# Reading side-chain swaps in a minibinder against an HPr domain

The target is the HPr domain of the multiphosphoryl transfer protein from Escherichia coli O157:H7.

Target sequence: MLTIQFLCPLPNGLHARPAWELKEQCSQWQSEITFINHRQNAKADAKSSLALIGTGTLFNDSCSLNISGSDEEQARRVLEEYIQVRFIDS

Starting binder sequence: SDKAIVAFLLSELTKVRKQIKKDKKKAEKLLMKLFKLFKKYLKPRPGEKIPRKKYDKLMRAEKKFKKKLGNVTAKEFEEILEVAIEVLAYRFR

Computed backbone of the complex, before any changes:
């Protein structure tokens, strides 16, 4: 299991559009991917937009993605880049 | 307002999702009702710059769902919900 730790970079939080786009990025992998909002103590299947929205994630919330599966190494690399570079533009 | 419509549709989508594993027949009934709301609130309007392809995808999903009533899998429910969220995300900003 690999973990990506980050602060939510979205000024308007994890609403419908960024949640759907994050779900699309996570759904490309065989690995199970769990999103955690540490402030809310909320967990979500990162392959479900409704679950992600339901975490109530706001700007600057402490978040994690936990990635577990046969492709976890490649998924971690690609998702870490996505979060750092593209996620903020959602 | 658009924010009120988004909140309302997300609430209705959540009700369907909660029933998928609990009572599939109830989930089907709720989703049938919800497709009427999608046509009311998500349908492309004249003069609006809305992703028509995304809405058409949702309408094709409705056709497939209606043909499979009684035999819709949990995975198929989740796929329909994701198509609806896609339309909602790009219809209302």
């Amino acid at each position: 299991m690999l973990t990506i730790q980050f602060l939510c970079p979205l000024p308007n939080g994890l609403h419908a559009r960024p949640a759907w786009e994050l779900k699309e990025q996570c759904s490309q992998w065989q690995s199970e991917i769990t999103f955690i909002n540490h402030r809310q103590n909320a967990k979500a299947d990162a392959k479900s937009s409704l679950a992600l929205i339901g975490t109530g994630t706001l700007f600057n919330d402490s978040c994690s993605l936990n990635i577990s599966g046969s492709d976890e190494e490649q998924a971690r690399r690609v998702l870490e880049e996505y979060i750092q570079v593209r996620f903020i533009d959602s | 307002s658009d924010k009120a419509i988004v909140a309302f549709l997300l609430s209705e989508l959540t009700k369907v999702r909660k029933q998928i594993k609990k009572d599939k027949k109830k989930a089907e009934k709720l989703l049938m009702k919800l497709f009427k709301l999608f046509k009311k609130y998500l349908k492309p309007r004249p003069g609006e710059k809305i992703p028509r392809k995304k809405y058409d995808k949702l309408m094709r999903a409705e056709k497939k769902f209606k043909k499979k009533l009684g035999n819709v899998t949990a995975k198929e429910f989740e796929e329909i919900l994701e198509v609806a969220i896609e339309v909602l995300a790009y219809r209302f900003r």

All structures and outcomes here come from computation, and none was measured in an experiment.

## 1. What do E82D and E86I, in binder helix 4, do?

Prediction: The variant ranks far lower than the start, which remains the current lead.

Binder E82 forms a salt bridge with target K23 and hydrogen-bonds to target S49, while binder E86 rests against target W20. After the swaps, the binder cannot be placed reliably. Aspartate keeps the charge but may be too short to reach the same partners, though E86I could also contribute.

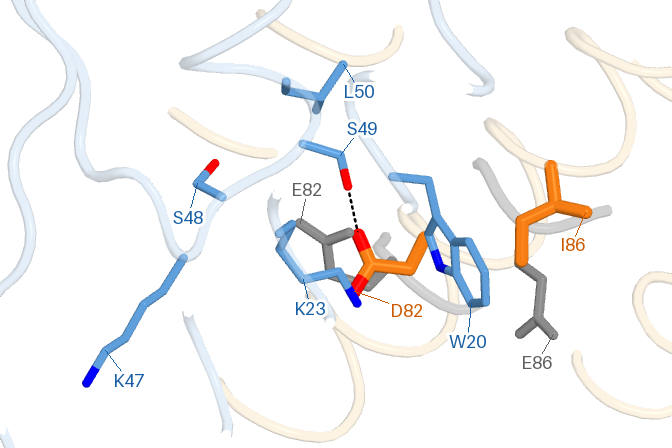
E82D and E86I, with old side chains in gray, new ones in orange, and target residues including W20, K23 and S49 in blue. Here and below, any dashes link polar atoms that lie close in one sampled model; the description keeps to bonds found in a majority of the models.

## 2. How do F8Y in helix 1 and Y90F in helix 4 fare?

Prediction: A slight gain is predicted, and this variant becomes the current lead.

Removing the hydroxyl at binder position 90 costs a hydrogen bond to target E21, but the ring still lies against target R17 and W20. That bond therefore seems dispensable. Binder position 8 makes no lasting contact with either side chain, and the effects of the swaps cannot be separated here.

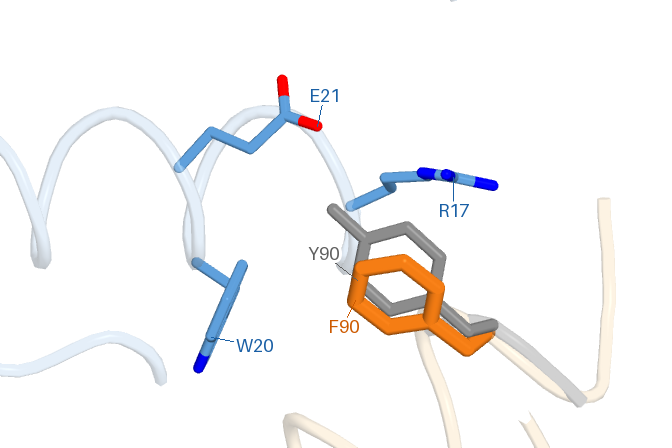
Y90F beside target R17, W20 and E21.

## 3. What happens with E82Q and E86F in helix 4?

Prediction: The pair is predicted to be very harmful and is dropped.

No dependable binding arrangement emerges. Glutamine has the length of binder E82 but lacks the charge for its salt bridge to target K23, and phenylalanine adds bulk where binder E86 meets target W20. Either change could be responsible.

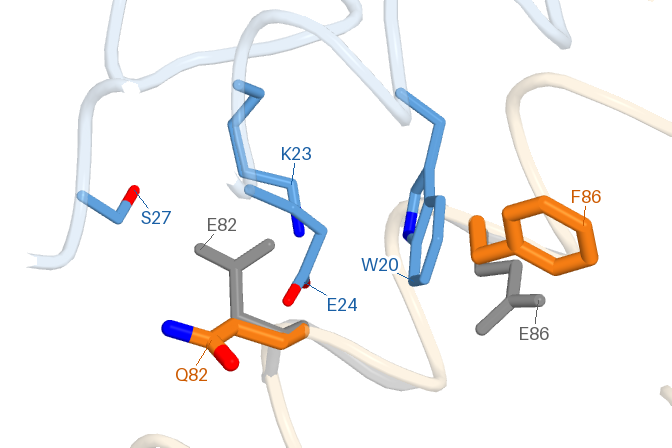
E82Q and E86F near target W20, K23, E24 and S27, with the old binder overlaid on the new pose.

## 4. What does R17T do in binder helix 1?

Prediction: This swap is predicted to diminish binding, so arginine stays.

The long side chain of binder R17 lies against target L50, which threonine only grazes. Binder L10 and L13 also lose their packing, despite new contacts elsewhere. Arginine's carbon stem probably helps cover this hydrophobic spot.

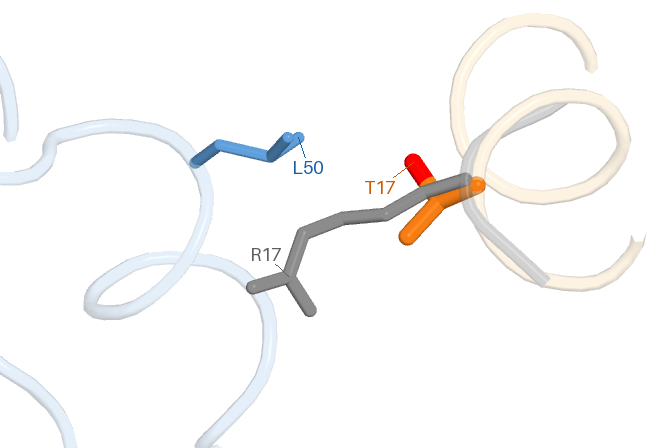
Binder R17T near target L50, with the old binder overlaid on the new pose.

## 5. What comes of T14L in helix 1 with L31M in helix 2?

Prediction: The variant ranks lower, leaving the current lead unchanged.

Binder L14 settles against target L50, which threonine only brushes, while binder position 31 has no steady contact before or after. Elsewhere, binder L13 leaves target L50 and binder E82 loses its salt bridge. The contacts do not reveal which swap causes the decline.

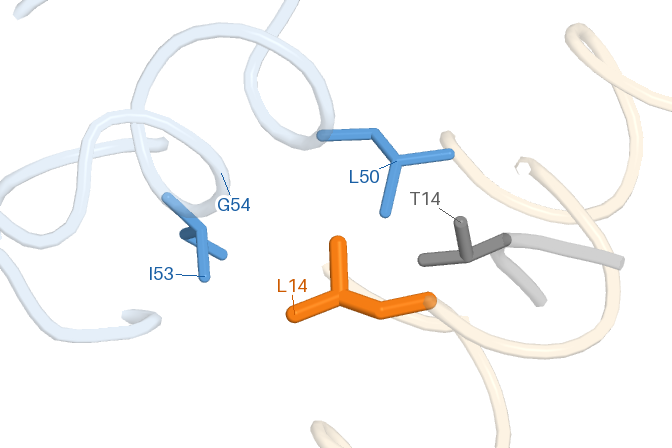
T14L beside target L50, I53 and G54.

## 6. How do K3R and V6E, in helix 1, fare?

Prediction: Together they are predicted to boost binding, and both enter the current lead.

Neither old residue holds a contact. Binder E6 now lies against target H15 and hydrogen-bonds to it and to the backbone of target A16, while binder R3 skims target N12 and H15. A carboxylate can accept hydrogen bonds that valine cannot, a plausible reason for the gain, although V6E is not tested alone. Binder E82 also trades its salt bridge for hydrogen bonds to target S48 and the L50 backbone.

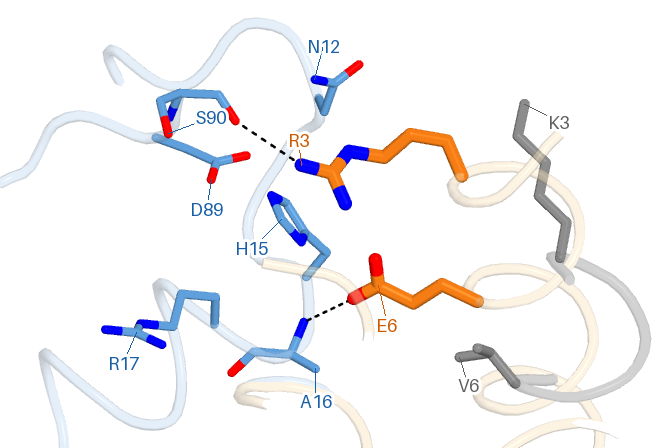
V6E and K3R with target residues including N12, H15 and A16.

## 7. What does T14L do alongside the loop swap N71K?

Prediction: This variant is more likely to bind, by the model, and takes over as the current lead.

Binder L14 covers target L50 and G54, where threonine has no steady contact. Leucine seems suited to this nonpolar surface. Binder position 71 stays out of contact. Since variant 5 also carries T14L, the different outcome may reflect the partner swap or the presence of binder R3 and E6.

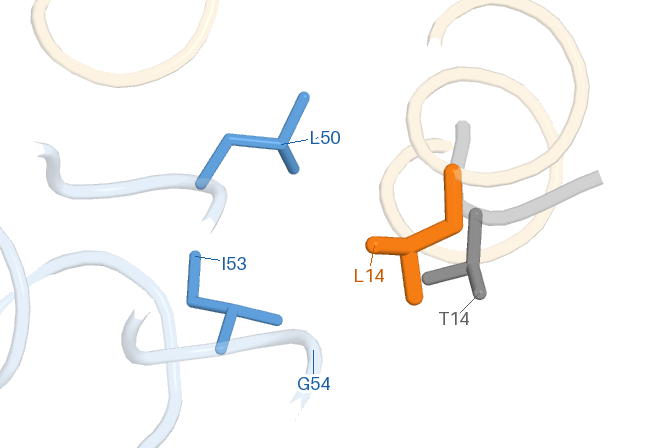
T14L with target L50, I53 and G54.

## 8. What happens with E82Y and F90N in helix 4?

Prediction: The predicted loss is large, and neither swap is kept.

Binder Y82 still hydrogen-bonds to target S48 but lacks glutamate's bonds to target S49 and the L50 backbone. Binder N90 gives up the ring's packing against target R17 and W20. Helix 4 thus appears to loosen at both sites.

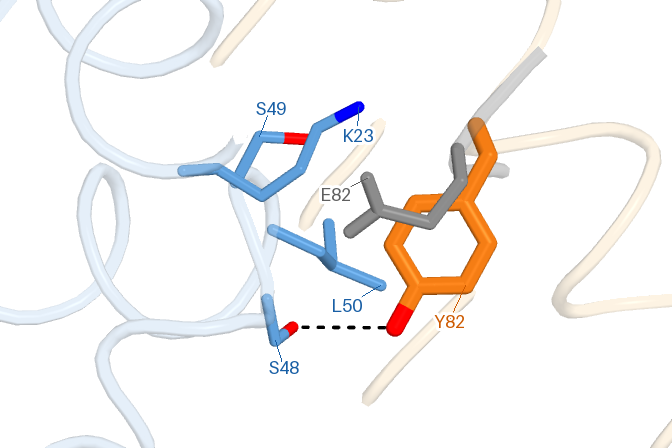
E82Y among target K23, S48, S49 and L50.

## 9. How do L14E in helix 1 and E82H in helix 4 fare?

Prediction: The model makes this variant less likely to bind, so the current lead stands.

Binder E14 only skims target L50, I53 and G54, a nonpolar patch probably ill suited to a charge. Binder H82 touches target S48 and L50 without any of glutamate's hydrogen bonds. Both changes may count.

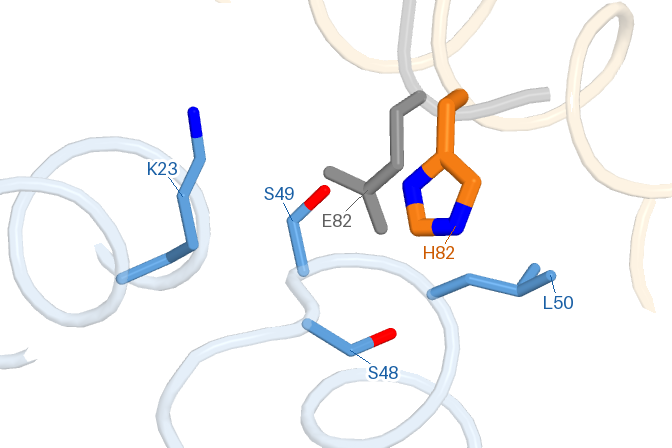
E82H near target K23, S48, S49 and L50.

## 10. What comes of E6F in helix 1 with I85M in helix 4?

Prediction: Binding is predicted to diminish sharply, and the pair is set aside.

The binder has no trustworthy placement. Phenylalanine cannot reproduce the hydrogen bonds from binder E6 to target H15 and A16. Flexible methionine may also fit target S49, L50 and I53 less well than branched isoleucine does.

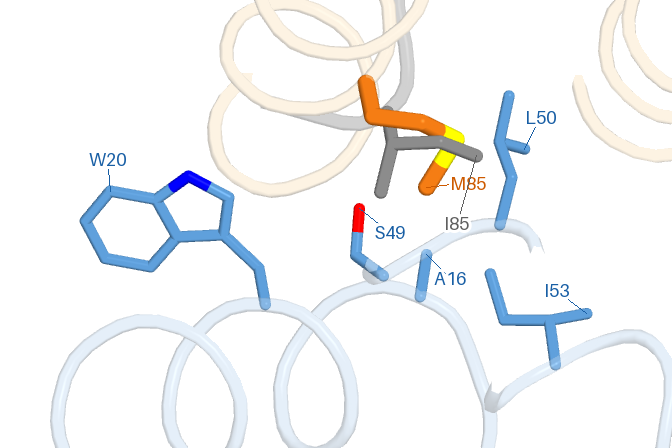
I85M with target A16, W20, S49, L50 and I53.

## 11. What do E82W and L88R, in helix 4, do?

Prediction: The variant ranks far below the current lead and is discarded.

Where it would sit is uncertain. Tryptophan puts a bulky ring where binder E82 hydrogen-bonds to target S48, S49 and L50. Arginine brings a charge where binder L88 lightly meets target A16, next to the positive target R17. Either might disrupt the fit.

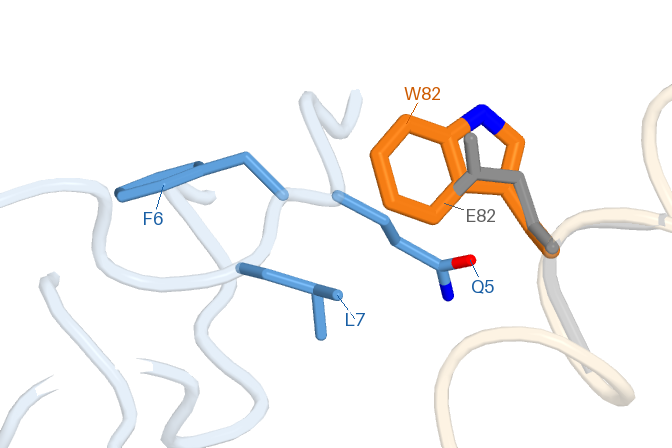
E82W near target Q5, F6 and L7, with the old binder overlaid on the new pose.

## 12. What happens with F90H in helix 4 and R93P at the C-terminus?

Prediction: The pair is predicted to be harmless but brings no clear gain, and it is not adopted.

Proline removes the like-charge pairing of binder R93 with target R17 and makes a backbone hydrogen bond to that residue. Binder H90 keeps contact with target W20 but loses target R17. A benefit and a cost may cancel, or both may be small.

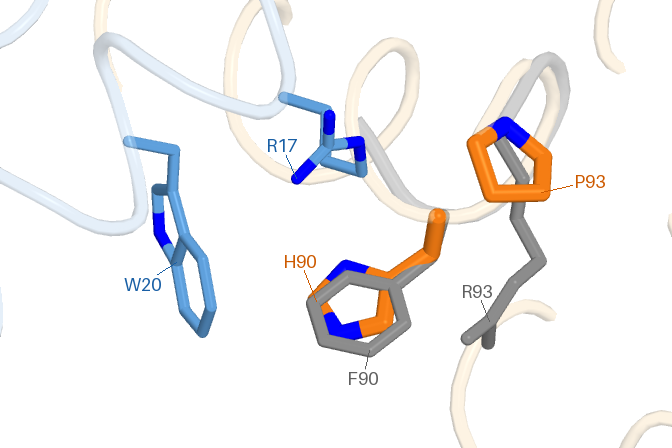
R93P and F90H beside target R17 and W20.

## 13. What does F90Y do on its own in helix 4?

Prediction: It ranks slightly lower, so phenylalanine stays.

Binder F90 leans on target R17 and W20, whereas tyrosine here holds no steady contact. In agreement with variant 2, the site seems mildly to prefer a ring without the hydroxyl, perhaps because that group is costly to take out of water.

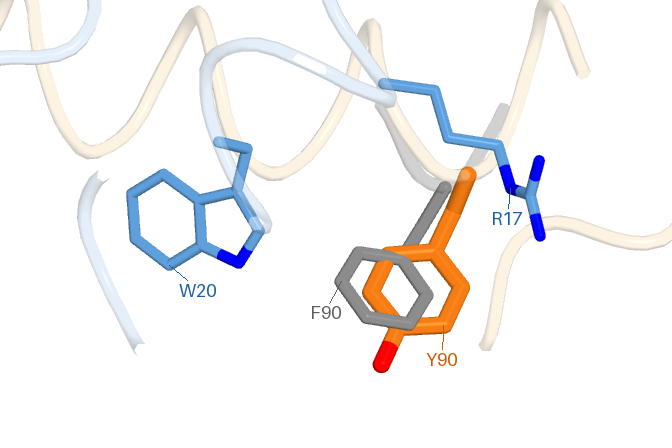
F90Y beside target R17 and W20.

## 14. How does E78I in helix 4 fare together with R93P?

Prediction: The swaps are predicted to be slightly helpful, and both join the current lead.

Binder I78 adds hydrophobic contact with target L50, which glutamate does not steadily engage. Proline again removes the positive charge near target R17, this time only brushing it. Both could help, with some offset as binder L14 shifts from target L50 and G54 to I53.

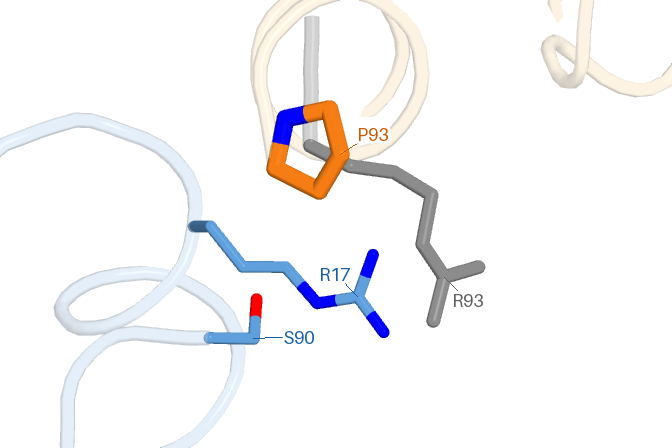
R93P near target R17 and S90.

## 15. What comes of E86V and A89H in helix 4?

Prediction: A large predicted loss leaves the current lead in place.

Binder V86 still meets target W20. Binder A89 nestles among target A16, R17 and W20, and histidine there loses the A16 contact and the backbone hydrogen bond to target R17. Binder E82 loses hydrogen bonds too, suggesting that the larger residue displaces the helix, though E86V may share the blame.

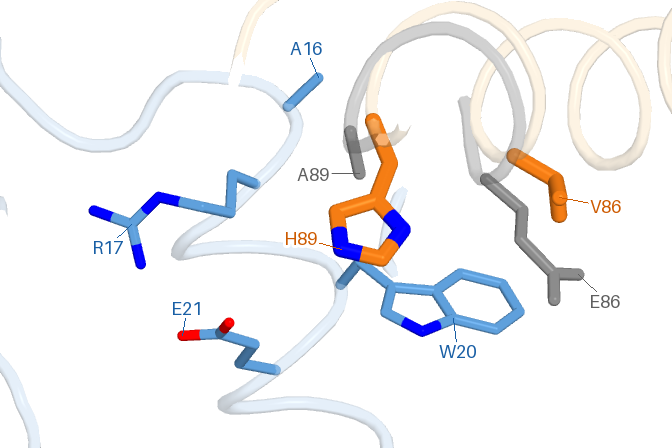
A89H and E86V with target A16, R17, W20 and E21.

## 16. What do K18R in helix 1 and K36D in helix 2 do?

Prediction: The ranking is essentially unchanged, and the swaps are not carried forward.

Neither binder position engages the target before or after, which probably explains why even a charge reversal matters little.

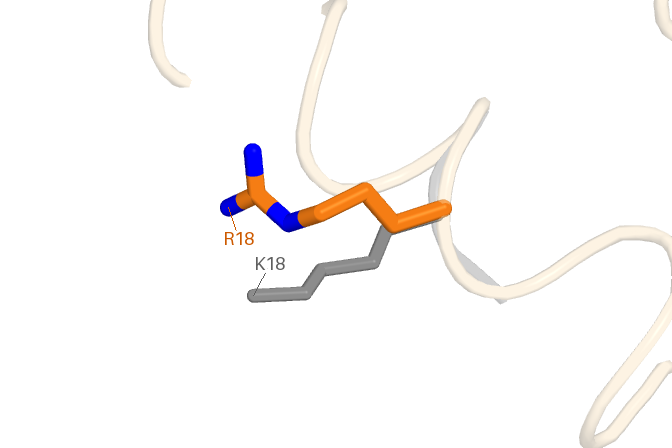
K18R, with no target residue near enough to be drawn.

## 17. What happens with A89D in helix 4 and F92H in the following loop?

Prediction: By the model, this variant is far less likely to bind, and it is dropped.

No reliable complex is predicted. Aspartate likely forces charge and bulk into the tight space that binder A89 occupies against target A16, R17 and W20. Binder F92 only grazes target H15 and R17, but its replacement may also matter.

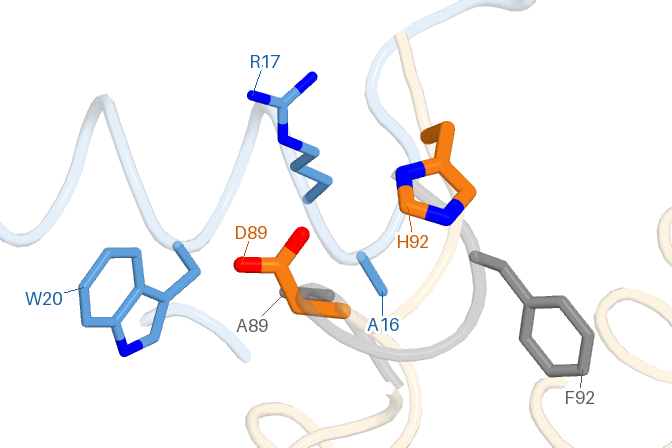
A89D and F92H near target A16, R17 and W20.

## 18. How does L13I fare in helix 1?

Prediction: It ranks slightly higher and becomes the current lead.

Leucine and isoleucine both make only glancing contact with target L50, and binder I85 loses contact with target I53. The contacts do not explain this small gain.

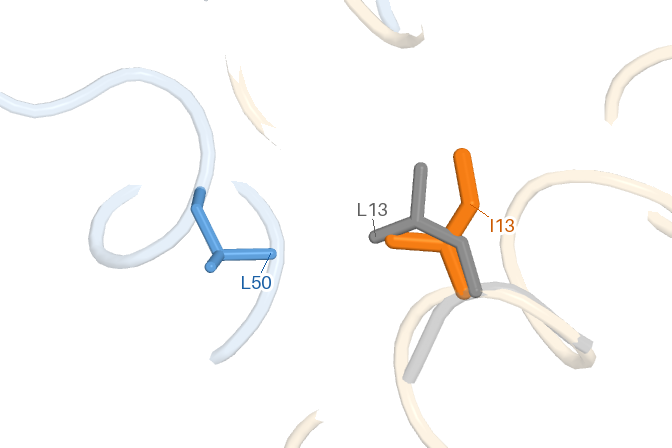
L13I near target L50.

## 19. What comes of L10W in helix 1 with E82K in helix 4?

Prediction: These swaps are predicted to be strongly harmful, and neither is retained.

The binder's position becomes uncertain. Tryptophan may be too large for the place binder L10 fills against target H15 and I53. Lysine reverses the charge of binder E82 and cannot accept its hydrogen bonds from target S48, S49 and L50.

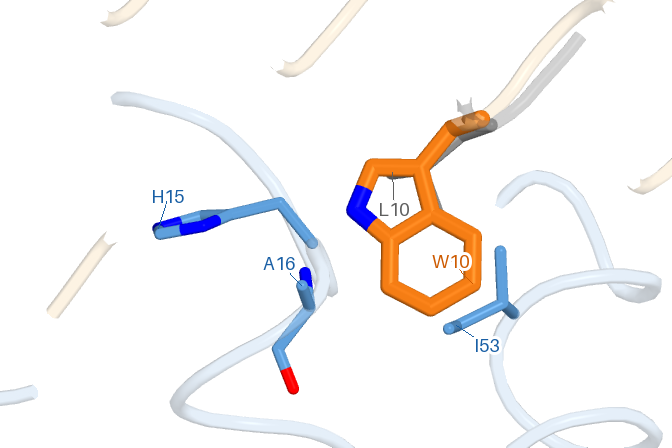
L10W beside target H15, A16 and I53.

## What this target wants from a binder

Variant 18 is the best overall, ranking far above the start with a confidently predicted interface. It carries K3R, V6E, F8Y, L13I, T14L, N71K, E78I, Y90F and R93P.

Final binder sequence: SDRAIEAYLLSEILKVRKQIKKDKKKAEKLLMKLFKLFKKYLKPRPGEKIPRKKYDKLMRAEKKFKKKLGKVTAKEFIEILEVAIEVLAFRFP

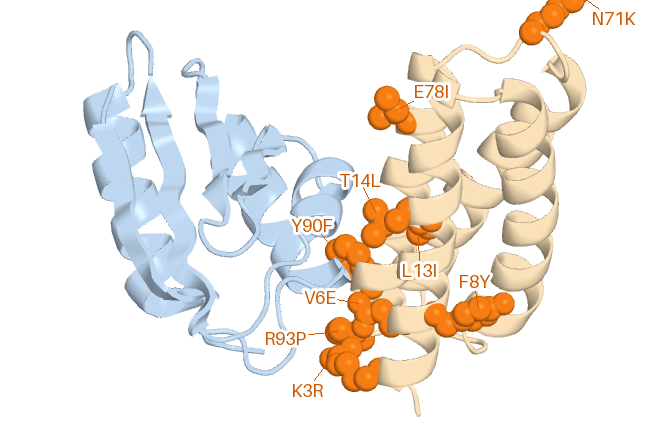
The final complex, with the target pale blue, the binder pale orange and side chains that differ from the start as orange spheres.

The predictions favor glutamates as polar anchors on binder helices 1 and 4. Binder E6 hydrogen-bonds to target H15 and the A16 backbone, and binder E82 to target S48 and the backbone of S49 and L50. Every variant that replaces either glutamate ranks lower, although each includes another swap.

They also favor aliphatic cover for target L50, I53 and G54, supplied by binder L10, L14, I78, L81 and I85, along with the long side chain of binder R17. Around target A16, R17 and W20, the preferred arrangement is a small alanine at binder position 89, supported by binder E86, L88 and F90, with phenylalanine slightly ahead of tyrosine.

The predictions argue against shortening binder R17 to threonine. With the caution that paired swaps require, they also argue against bulk or charge at binder position 89, a charge at 14, a very large ring at 10, asparagine at 90, and giving up either anchoring glutamate.